# Editing a nanobody against a protein tyrosine phosphatase

The target is a protein tyrosine phosphatase.

Target sequence: MGSSKFAIYPLEVGAGQVALSPIPGRSGAYETDLSAVLHWAPDLVLTMTTQSELDRMGATNFGDDLAAVGIQWRHLPIVDFGAPDNHIKAMWGEVSRGSADVLANSGKILIHCFGGCGRSGMVALRLMVEAGEAPDLALKRLRQTRPCAVETEDQQEWAANPSV

Starting nanobody sequence: EVQLVESGGGLVQPGGSLTLSCAASGSSLSDYSLAWYRQAPGKKRELVAGIDPDGYTHYMDSVKGRFTISRDNAKNSVYLQMNSLRAEDTAVYYCAAKRYLGDSGRVFYWGQGTLVTVSS

Predicted complex (target, then binder):
Amino acid sequence: MGSSKFAIYPLEVGAGQVALSPIPGRSGAYETDLSAVLHWAPDLVLTMTTQSELDRMGATNFGDDLAAVGIQWRHLPIVDFGAPDNHIKAMWGEVSRGSADVLANSGKILIHCFGGCGRSGMVALRLMVEAGEAPDLALKRLRQTRPCAVETEDQQEWAANPSV
Amino acid sequence: EVQLVESGGGLVQPGGSLTLSCAASGSSLSDYSLAWYRQAPGKKRELVAGIDPDGYTHYMDSVKGRFTISRDNAKNSVYLQMNSLRAEDTAVYYCAAKRYLGDSGRVFYWGQGTLVTVSS
């Protein structure tokens, strides 16, 4: 019996919702965690883990499993402890527009990394700031929902400065 | 609680080598993700390299091919081998360790730092 508990931590962003979660499979049973994701019914899932992290948790097919039920999936692999590199920054414009469209239509976005803290918290904060929230207030509100959100200064800096 | 202590810093000429060590006490590091960070004077702390519990590594671009992170579970330690050192590598180097807990989230520990000065 693993001590990890899979949970989804939602908050309102713009007209829609953003939620943080750990990687599905961290509870020891990928199918159970997938079912929780499907029940929450996101319109878009952003996966911030590397493929190696997905494979180790039995979540190799996560993107395919989401697509099978009509959920959009975008994979933006960021190394643990990290913030976006130049490749991810180049992808962000398209991902940001897609995320904004989902939120504007009162949709739901799930963002996950390994623990649902650093990398996913960084991206959630970035979307909150892009939706018009002041960065310091957005971070406080995000941490009321997920206290461990945003682990490093580099993560906070990227999230708080959308023009860069 | 985990306590992390870095060592191995010092003064070295450009092109030289150093090995940094970070020893842990209080708990085994075997389930921890580990990293080295650095902070140059007047700059923010930045990720240098990371290694997960299974041994997968990653590096910032500017150190790839020059630095190697490794772990030794028997000695409860993480290492950074630094080769071909440049003046731009001058910084205080910190080790970090994190591990996820059930629904309580995560623990994250920093070491105290060790100074590396690359100067001719």

All structures and binding changes described here are computed, not measured in the lab.

## Trial 1: Arg106 to Lys

Arg106, in the binder's CDR3 loop, hydrogen-bonds to the backbone of target Cys148 and lies against target Glu151, forming a salt bridge. Carrying Arg106 to Lys, the binder is predicted to bind less well than the starting design.

Lysine makes no lasting contact, although binder Phe108 now touches target Thr152. Positive charge alone seems insufficient here if the side chain does not settle against the target. Arg106 stays.

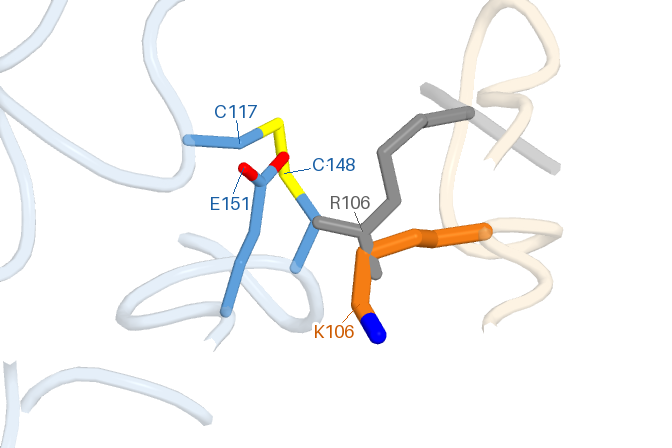
Arg106 to Lys, with the old side chain in gray, the new one in orange, and target Cys117, Cys148 and Glu151 in blue. Each close-up shows one of several predicted models, with close polar atoms joined by dashes; the discussion ignores those that don't recur across predictions.

## Trial 2: Ser33 to Arg and Tyr100 to Ile

Ser33 in CDR1 rests against target Phe81. Tyr100 in CDR3 touches target Arg26, Phe114, Gly115 and Cys117 and hydrogen-bonds to Glu151. As a variant of the best design so far, the Arg33 and Ile100 pair is a far weaker binder in the prediction.

No reliable bound arrangement emerges. Arginine may crowd Phe81, or isoleucine may fail to replace tyrosine's contacts, but the effects cannot be separated. Neither edit is kept.

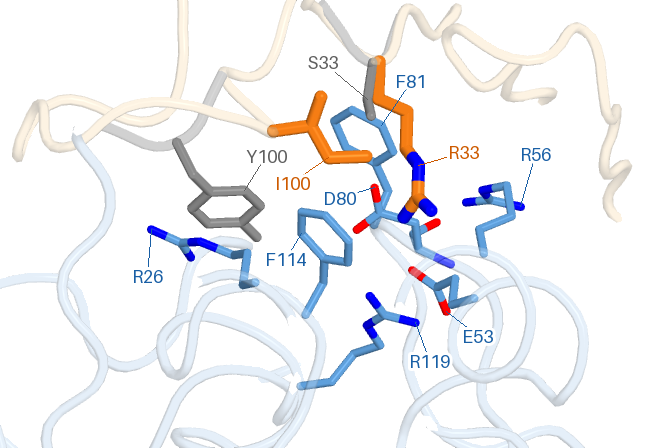
Ser33 to Arg and Tyr100 to Ile, overlaid on the earlier pose near target Arg26, Asp80, Phe81 and Phe114.

## Trial 3: Ala35 to Val

Ala35 in CDR1 also sits against target Phe81. The bottom line on Ala35 to Val is much poorer predicted binding.

The binder can no longer be placed with confidence. Valine adds only two methyl groups, which suggests that the space around Phe81 is too tight for a branched side chain. Alanine remains.

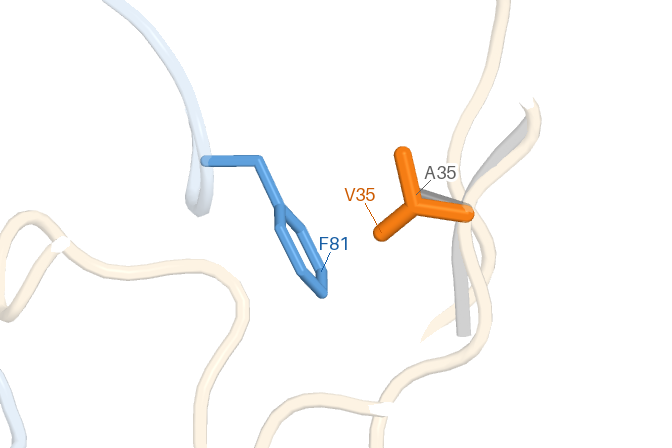
Ala35 to Val, overlaid on the earlier pose beside target Phe81.

## Trial 4: Gly102 to Tyr and Asp103 to Tyr

Both CDR3 residues only graze the target, Gly102 at Ser3, Ser4, Lys5 and Arg26, and Asp103 at Ser3, Lys5 and Tyr9. What the two tyrosines do to predicted binding is weaken it.

Tyr102 leans on target Ser3 and Lys5, while Tyr103 finds no stable partner. Losing glycine's flexibility or aspartate's charge may cost more than the new packing returns. Both edits are dropped.

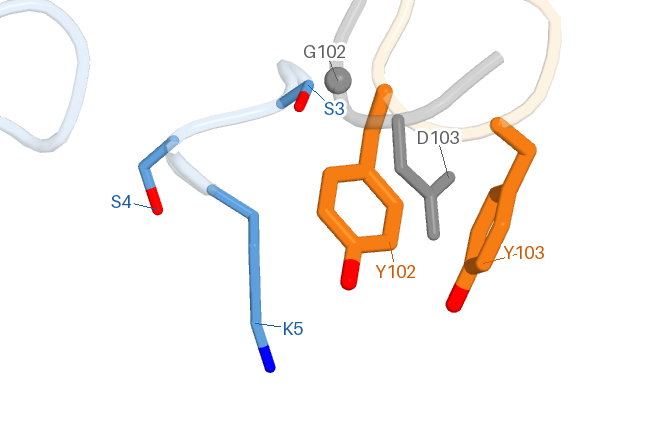
Gly102 to Tyr and Asp103 to Tyr, with target Ser3, Ser4 and Lys5.

## Trial 5: Ser33 to Pro and Arg106 to Thr

Binder Ser33 touches target Phe81, and binder Arg106 engages target Cys148 and Glu151. The variant with Pro33 and Thr106 is expected to lose much of its affinity.

Its position on the target is uncertain. Proline could distort the backbone beside Phe81, and threonine could be too short to replace arginine. Either might explain the loss, and neither goes forward.

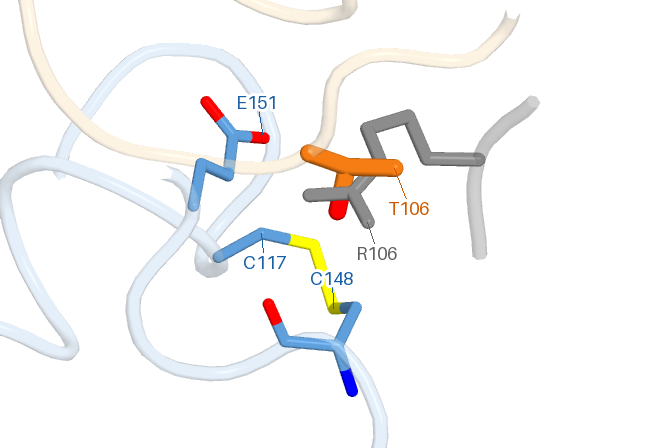
Arg106 to Thr, overlaid on the earlier pose with target Cys117, Cys148 and Glu151.

## Trial 6: Arg106 to Ile

This edit removes the binder arginine that bonds with target Cys148 and Glu151. Carrying Arg106 to Ile, the binder improves on the best design so far in predicted binding.

Isoleucine nestles against both residues without polar bonds. Binder Lys98 gains packing against Glu151, while binder Tyr100 leaves target Phe114. Set beside the lysine result, this suggests that a close fit matters more here than positive charge. Ile106 is carried forward.

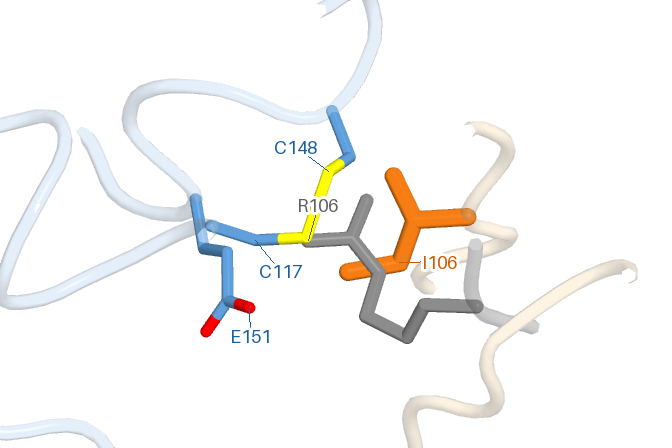
Arg106 to Ile, with target Cys117, Cys148 and Glu151.

## Trial 7: Phe108 to Leu

Phe108 in CDR3 now contacts target Phe81, Glu151 and Thr152. As a variant of the best design so far, Phe108 to Leu is predicted to be a much weaker binder.

The modelled complex is too uncertain to read contacts from. Leucine is hydrophobic but probably cannot reproduce the broad, flat surface of the ring. Phe108 stays.

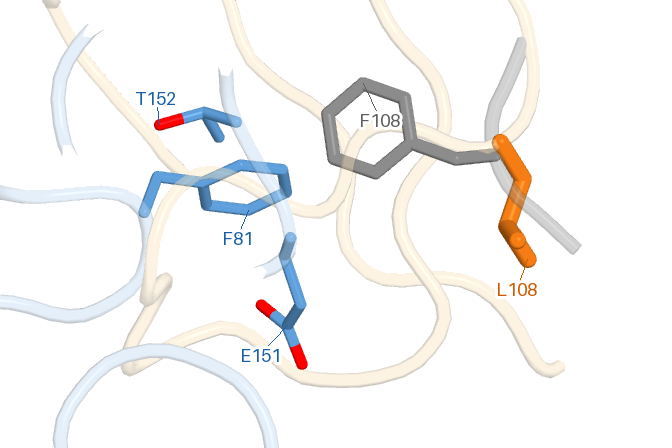
Phe108 to Leu, overlaid on the earlier pose with target Phe81, Glu151 and Thr152.

## Trial 8: Phe108 to Tyr

Tyrosine adds a hydroxyl to the binder ring that meets target Phe81, Glu151 and Thr152. The bottom line on Phe108 to Tyr is far poorer computed binding.

Again there is no dependable placement. The hydroxyl may lack room or a hydrogen-bond partner, so an aromatic ring alone appears insufficient. The edit is discarded.

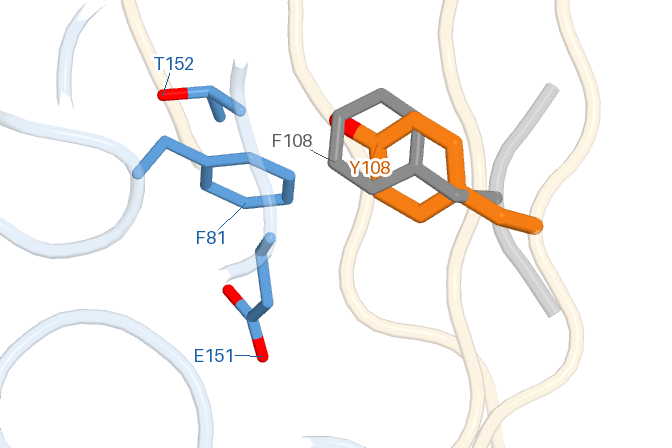
Phe108 to Tyr, with target Phe81, Glu151 and Thr152.

## Trial 9: Tyr56 to Asp

The binder's Tyr56, in CDR2, lies against the target's Arg56. What Tyr56 to Asp does to modelled binding is weaken it sharply.

Aspartate forms a salt bridge with Arg56 and a hydrogen bond with target Ser52. Binder Asp54 also gains packing and a salt bridge with Arg56, and binder Tyr100 regains target Phe114. These polar bonds may not repay the cost of shedding water and losing the ring. Tyr56 is retained.

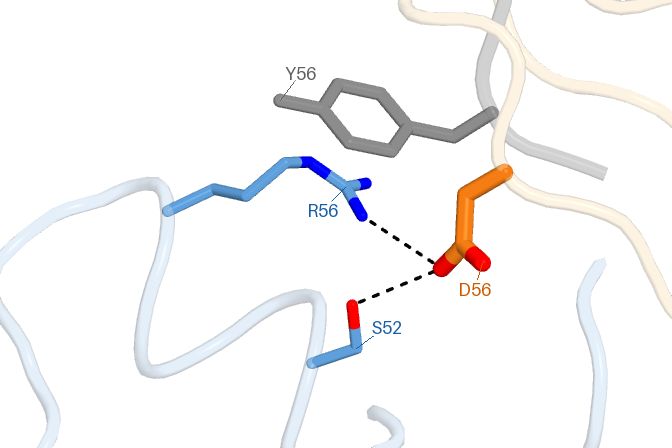
Tyr56 to Asp, with target Ser52 and Arg56.

## Trial 10: Ser33 to Lys

Here binder Ser33, next to target Phe81, changes alone. The Ser33 to Lys variant is expected to lose a great deal of affinity.

The prediction settles on no clear binding mode. A long, charged side chain probably fits poorly beside Phe81, consistent with the arginine and proline variants, though those carried second edits. Serine stays.

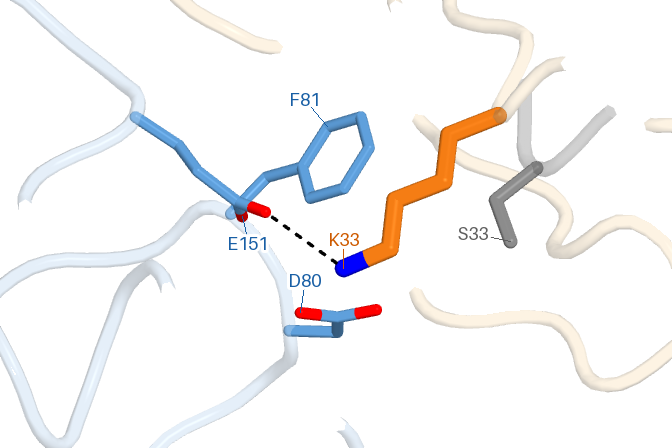
Ser33 to Lys, with target Asp80, Phe81 and Glu151.

## Trial 11: Tyr56 to Gln

A neutral amide replaces the binder ring resting on target Arg56. Carrying Tyr56 to Gln, the binder is greatly impaired in predicted binding relative to the best design so far.

Glutamine still touches Arg56, binder Asp54 gains a salt bridge to it, and binder Asp31 reaches target Met1. A flexible polar chain seems a poor substitute for an aromatic face against arginine. The edit is dropped.

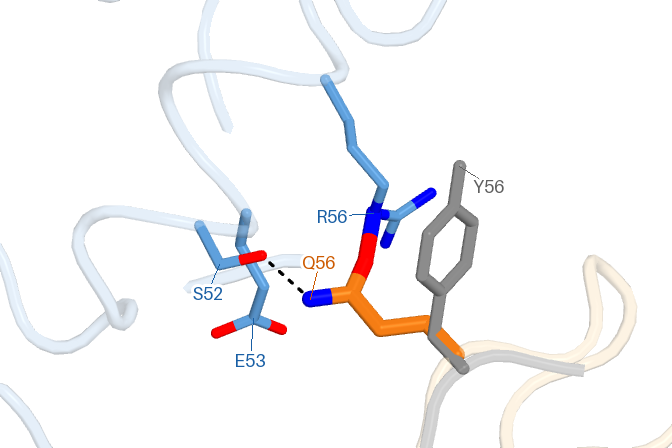
Tyr56 to Gln, with target Ser52, Glu53 and Arg56.

## Trial 12: His58 to Tyr

His58 in CDR2 sits against target Val79 and Asp80 and hydrogen-bonds to the Asp80 backbone. As a variant of the best design so far, His58 to Tyr is modelled as a weaker binder.

Tyrosine preserves the packing but loses the hydrogen bond, the likely cause of the decline. Its hydroxyl lies farther out than histidine's ring nitrogens. His58 remains.

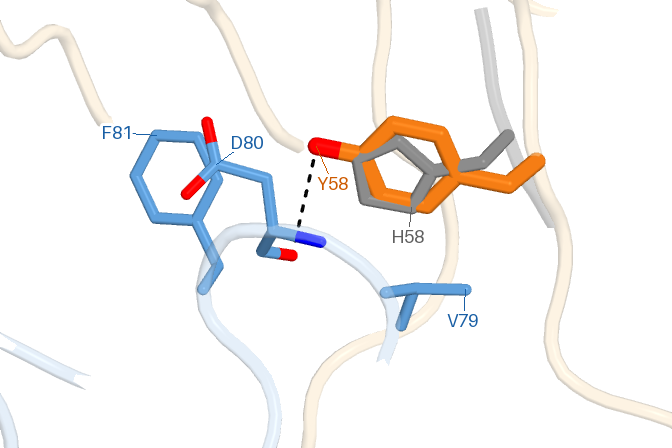
His58 to Tyr, with target Val79, Asp80 and Phe81.

## Trial 13: Ser104 to Pro

Ser104 in CDR3 lightly brushes target Arg146, Pro147 and Cys148. The bottom line on Ser104 to Pro is poorer predicted binding.

Proline only skims Pro147, while binder Asp103 gains a hydrogen bond to target Tyr9. The contacts do not clearly explain the loss, though proline may restrict the loop's shape. Serine is kept.

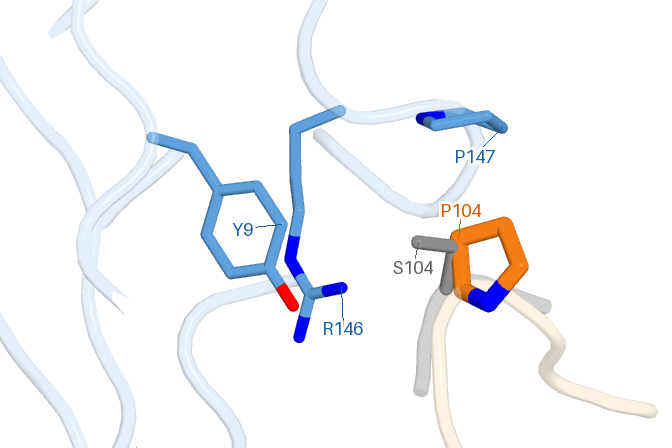
Ser104 to Pro, with target Tyr9, Arg146 and Pro147.

## Trial 14: Tyr56 to Ala

This edit trims the binder side chain lying on target Arg56 to a methyl group. What Tyr56 to Ala does to computed binding is weaken it.

Alanine hardly reaches Arg56, yet costs less than aspartate or glutamine. Losing the ring probably hurts in each case, with polar replacements paying an extra penalty. Tyr56 stays.

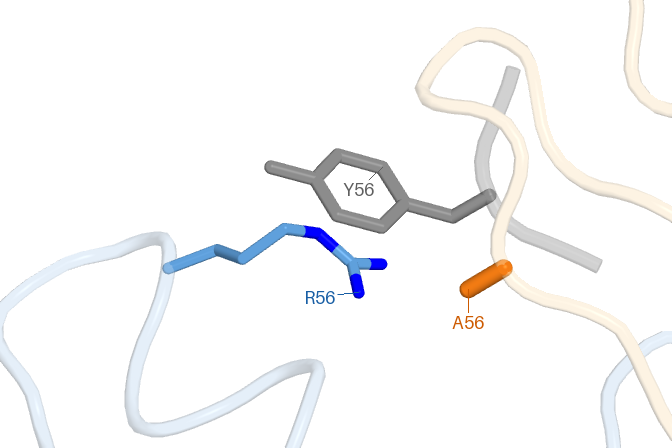
Tyr56 to Ala, with target Arg56.

## Trial 15: Gly105 to Tyr

Gly105 in CDR3 makes only glancing contact with target Cys148. The Gly105 to Tyr variant is predicted to gain affinity.

Tyrosine lies against target Pro147. Aromatic rings pair well with proline, so this added surface plausibly explains the gain. Tyr105 joins Ile106 in the best design so far.

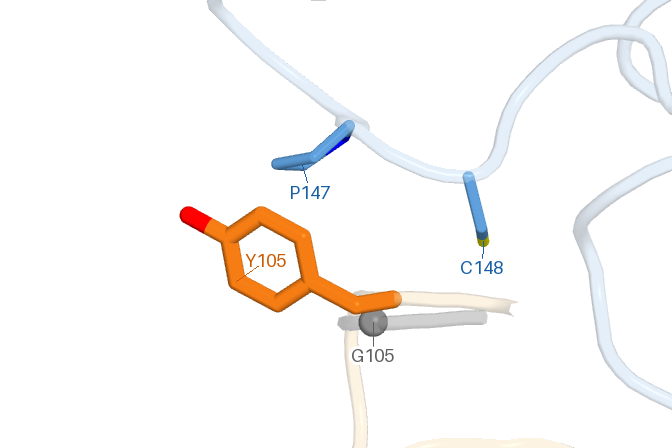
Gly105 to Tyr, with target Pro147 and Cys148.

## Trial 16: Asp54 to Leu and Ile106 to Asp

In the best design so far, Asp54 in CDR2 has no consistent target contact, while Ile106 touches target Cys148 and Glu151. Carrying Leu54 and Asp106, the binder is severely impaired in predicted binding.

Leu54 meets target Ser52, and Asp106 brings negative charge close to Glu151. The binder shifts: its Ser33 gains a hydrogen bond to target Asp80 and its Tyr100 touches target Phe114, but its Lys44 loses target Glu157, and its Asp52 and Tyr56 lose target Arg56. Charge repulsion is a plausible cause, though Leu54 may contribute. Neither edit is kept.

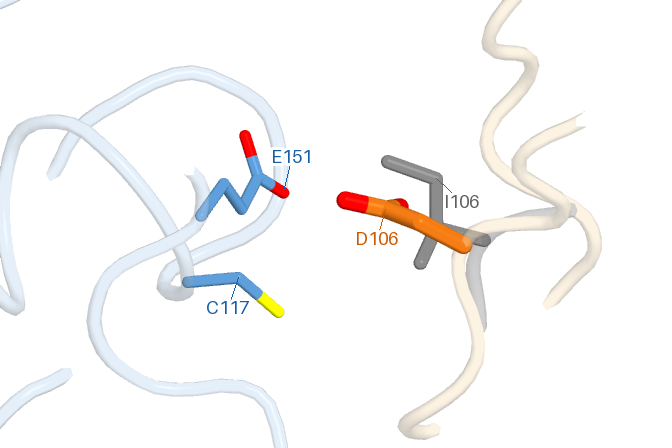
Ile106 to Asp near target Cys117 and Glu151, with the earlier binder overlaid on the new pose.

## Trial 17: Leu34 to Val and Tyr100 to Glu

Leu34 in CDR1 scarcely reaches target Phe81, and Tyr100 in CDR3 now rests on target Gly115 and Cys117. As a variant of the best design so far, the Val34 and Glu100 pair is a stronger predicted binder.

Val34 remains marginal to the interface, while Glu100 trades tyrosine's packing for a salt bridge with target Arg26. That pairing may explain the gain, but neither edit is tested alone. Both are carried forward.

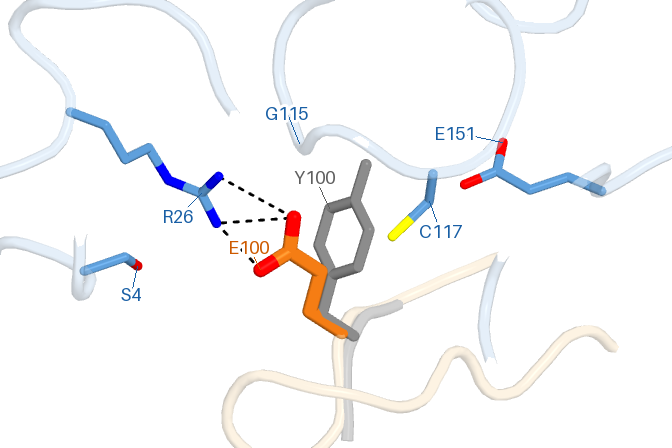
Tyr100 to Glu, with target Ser4, Arg26, Gly115, Cys117 and Glu151.

## The resulting design and what the target wants

The best design overall carries Leu34 to Val, Tyr100 to Glu, Gly105 to Tyr and Arg106 to Ile. It is predicted to bind far better than the start, with a confidently modelled interface.

Final sequence: EVQLVESGGGLVQPGGSLTLSCAASGSSLSDYSVAWYRQAPGKKRELVAGIDPDGYTHYMDSVKGRFTISRDNAKNSVYLQMNSLRAEDTAVYYCAAKRELGDSYIVFYWGQGTLVTVSS

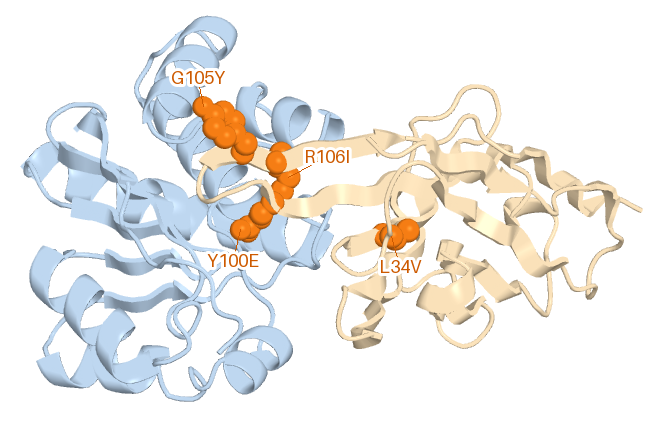
The whole final complex, with the target in pale blue, the binder in pale orange and side chains that differ from the start as orange spheres.

The predictions favor a close-fitting pocket for target Phe81, built from binder Ser33, Ala35, Tyr37, Leu47, Lys98 and Phe108, with small side chains at 33 and 35 and phenylalanine at 108. In CDR2, they favor an aromatic ring at 56 against target Arg56 and histidine at 58 bonded to the backbone of target Asp80. In CDR3, they favor tyrosine at 105 on target Pro147 and hydrophobic isoleucine at 106 against target Cys148 and Glu151, while binder Asp103 and Ser104 make backbone hydrogen bonds with target Arg146 and Cys148.

Complementary charges complete the modelled interface: binder Lys98 pairs with target Asp80 and Glu151, and binder Lys44, Arg45, Asp52 and Glu100 pair with target Glu157, Glu153, Arg56 and Arg26, respectively.

The predictions argue against extra bulk around target Phe81, giving up the binder's ring at 56, proline at 104 and, less certainly, negative charge at 106.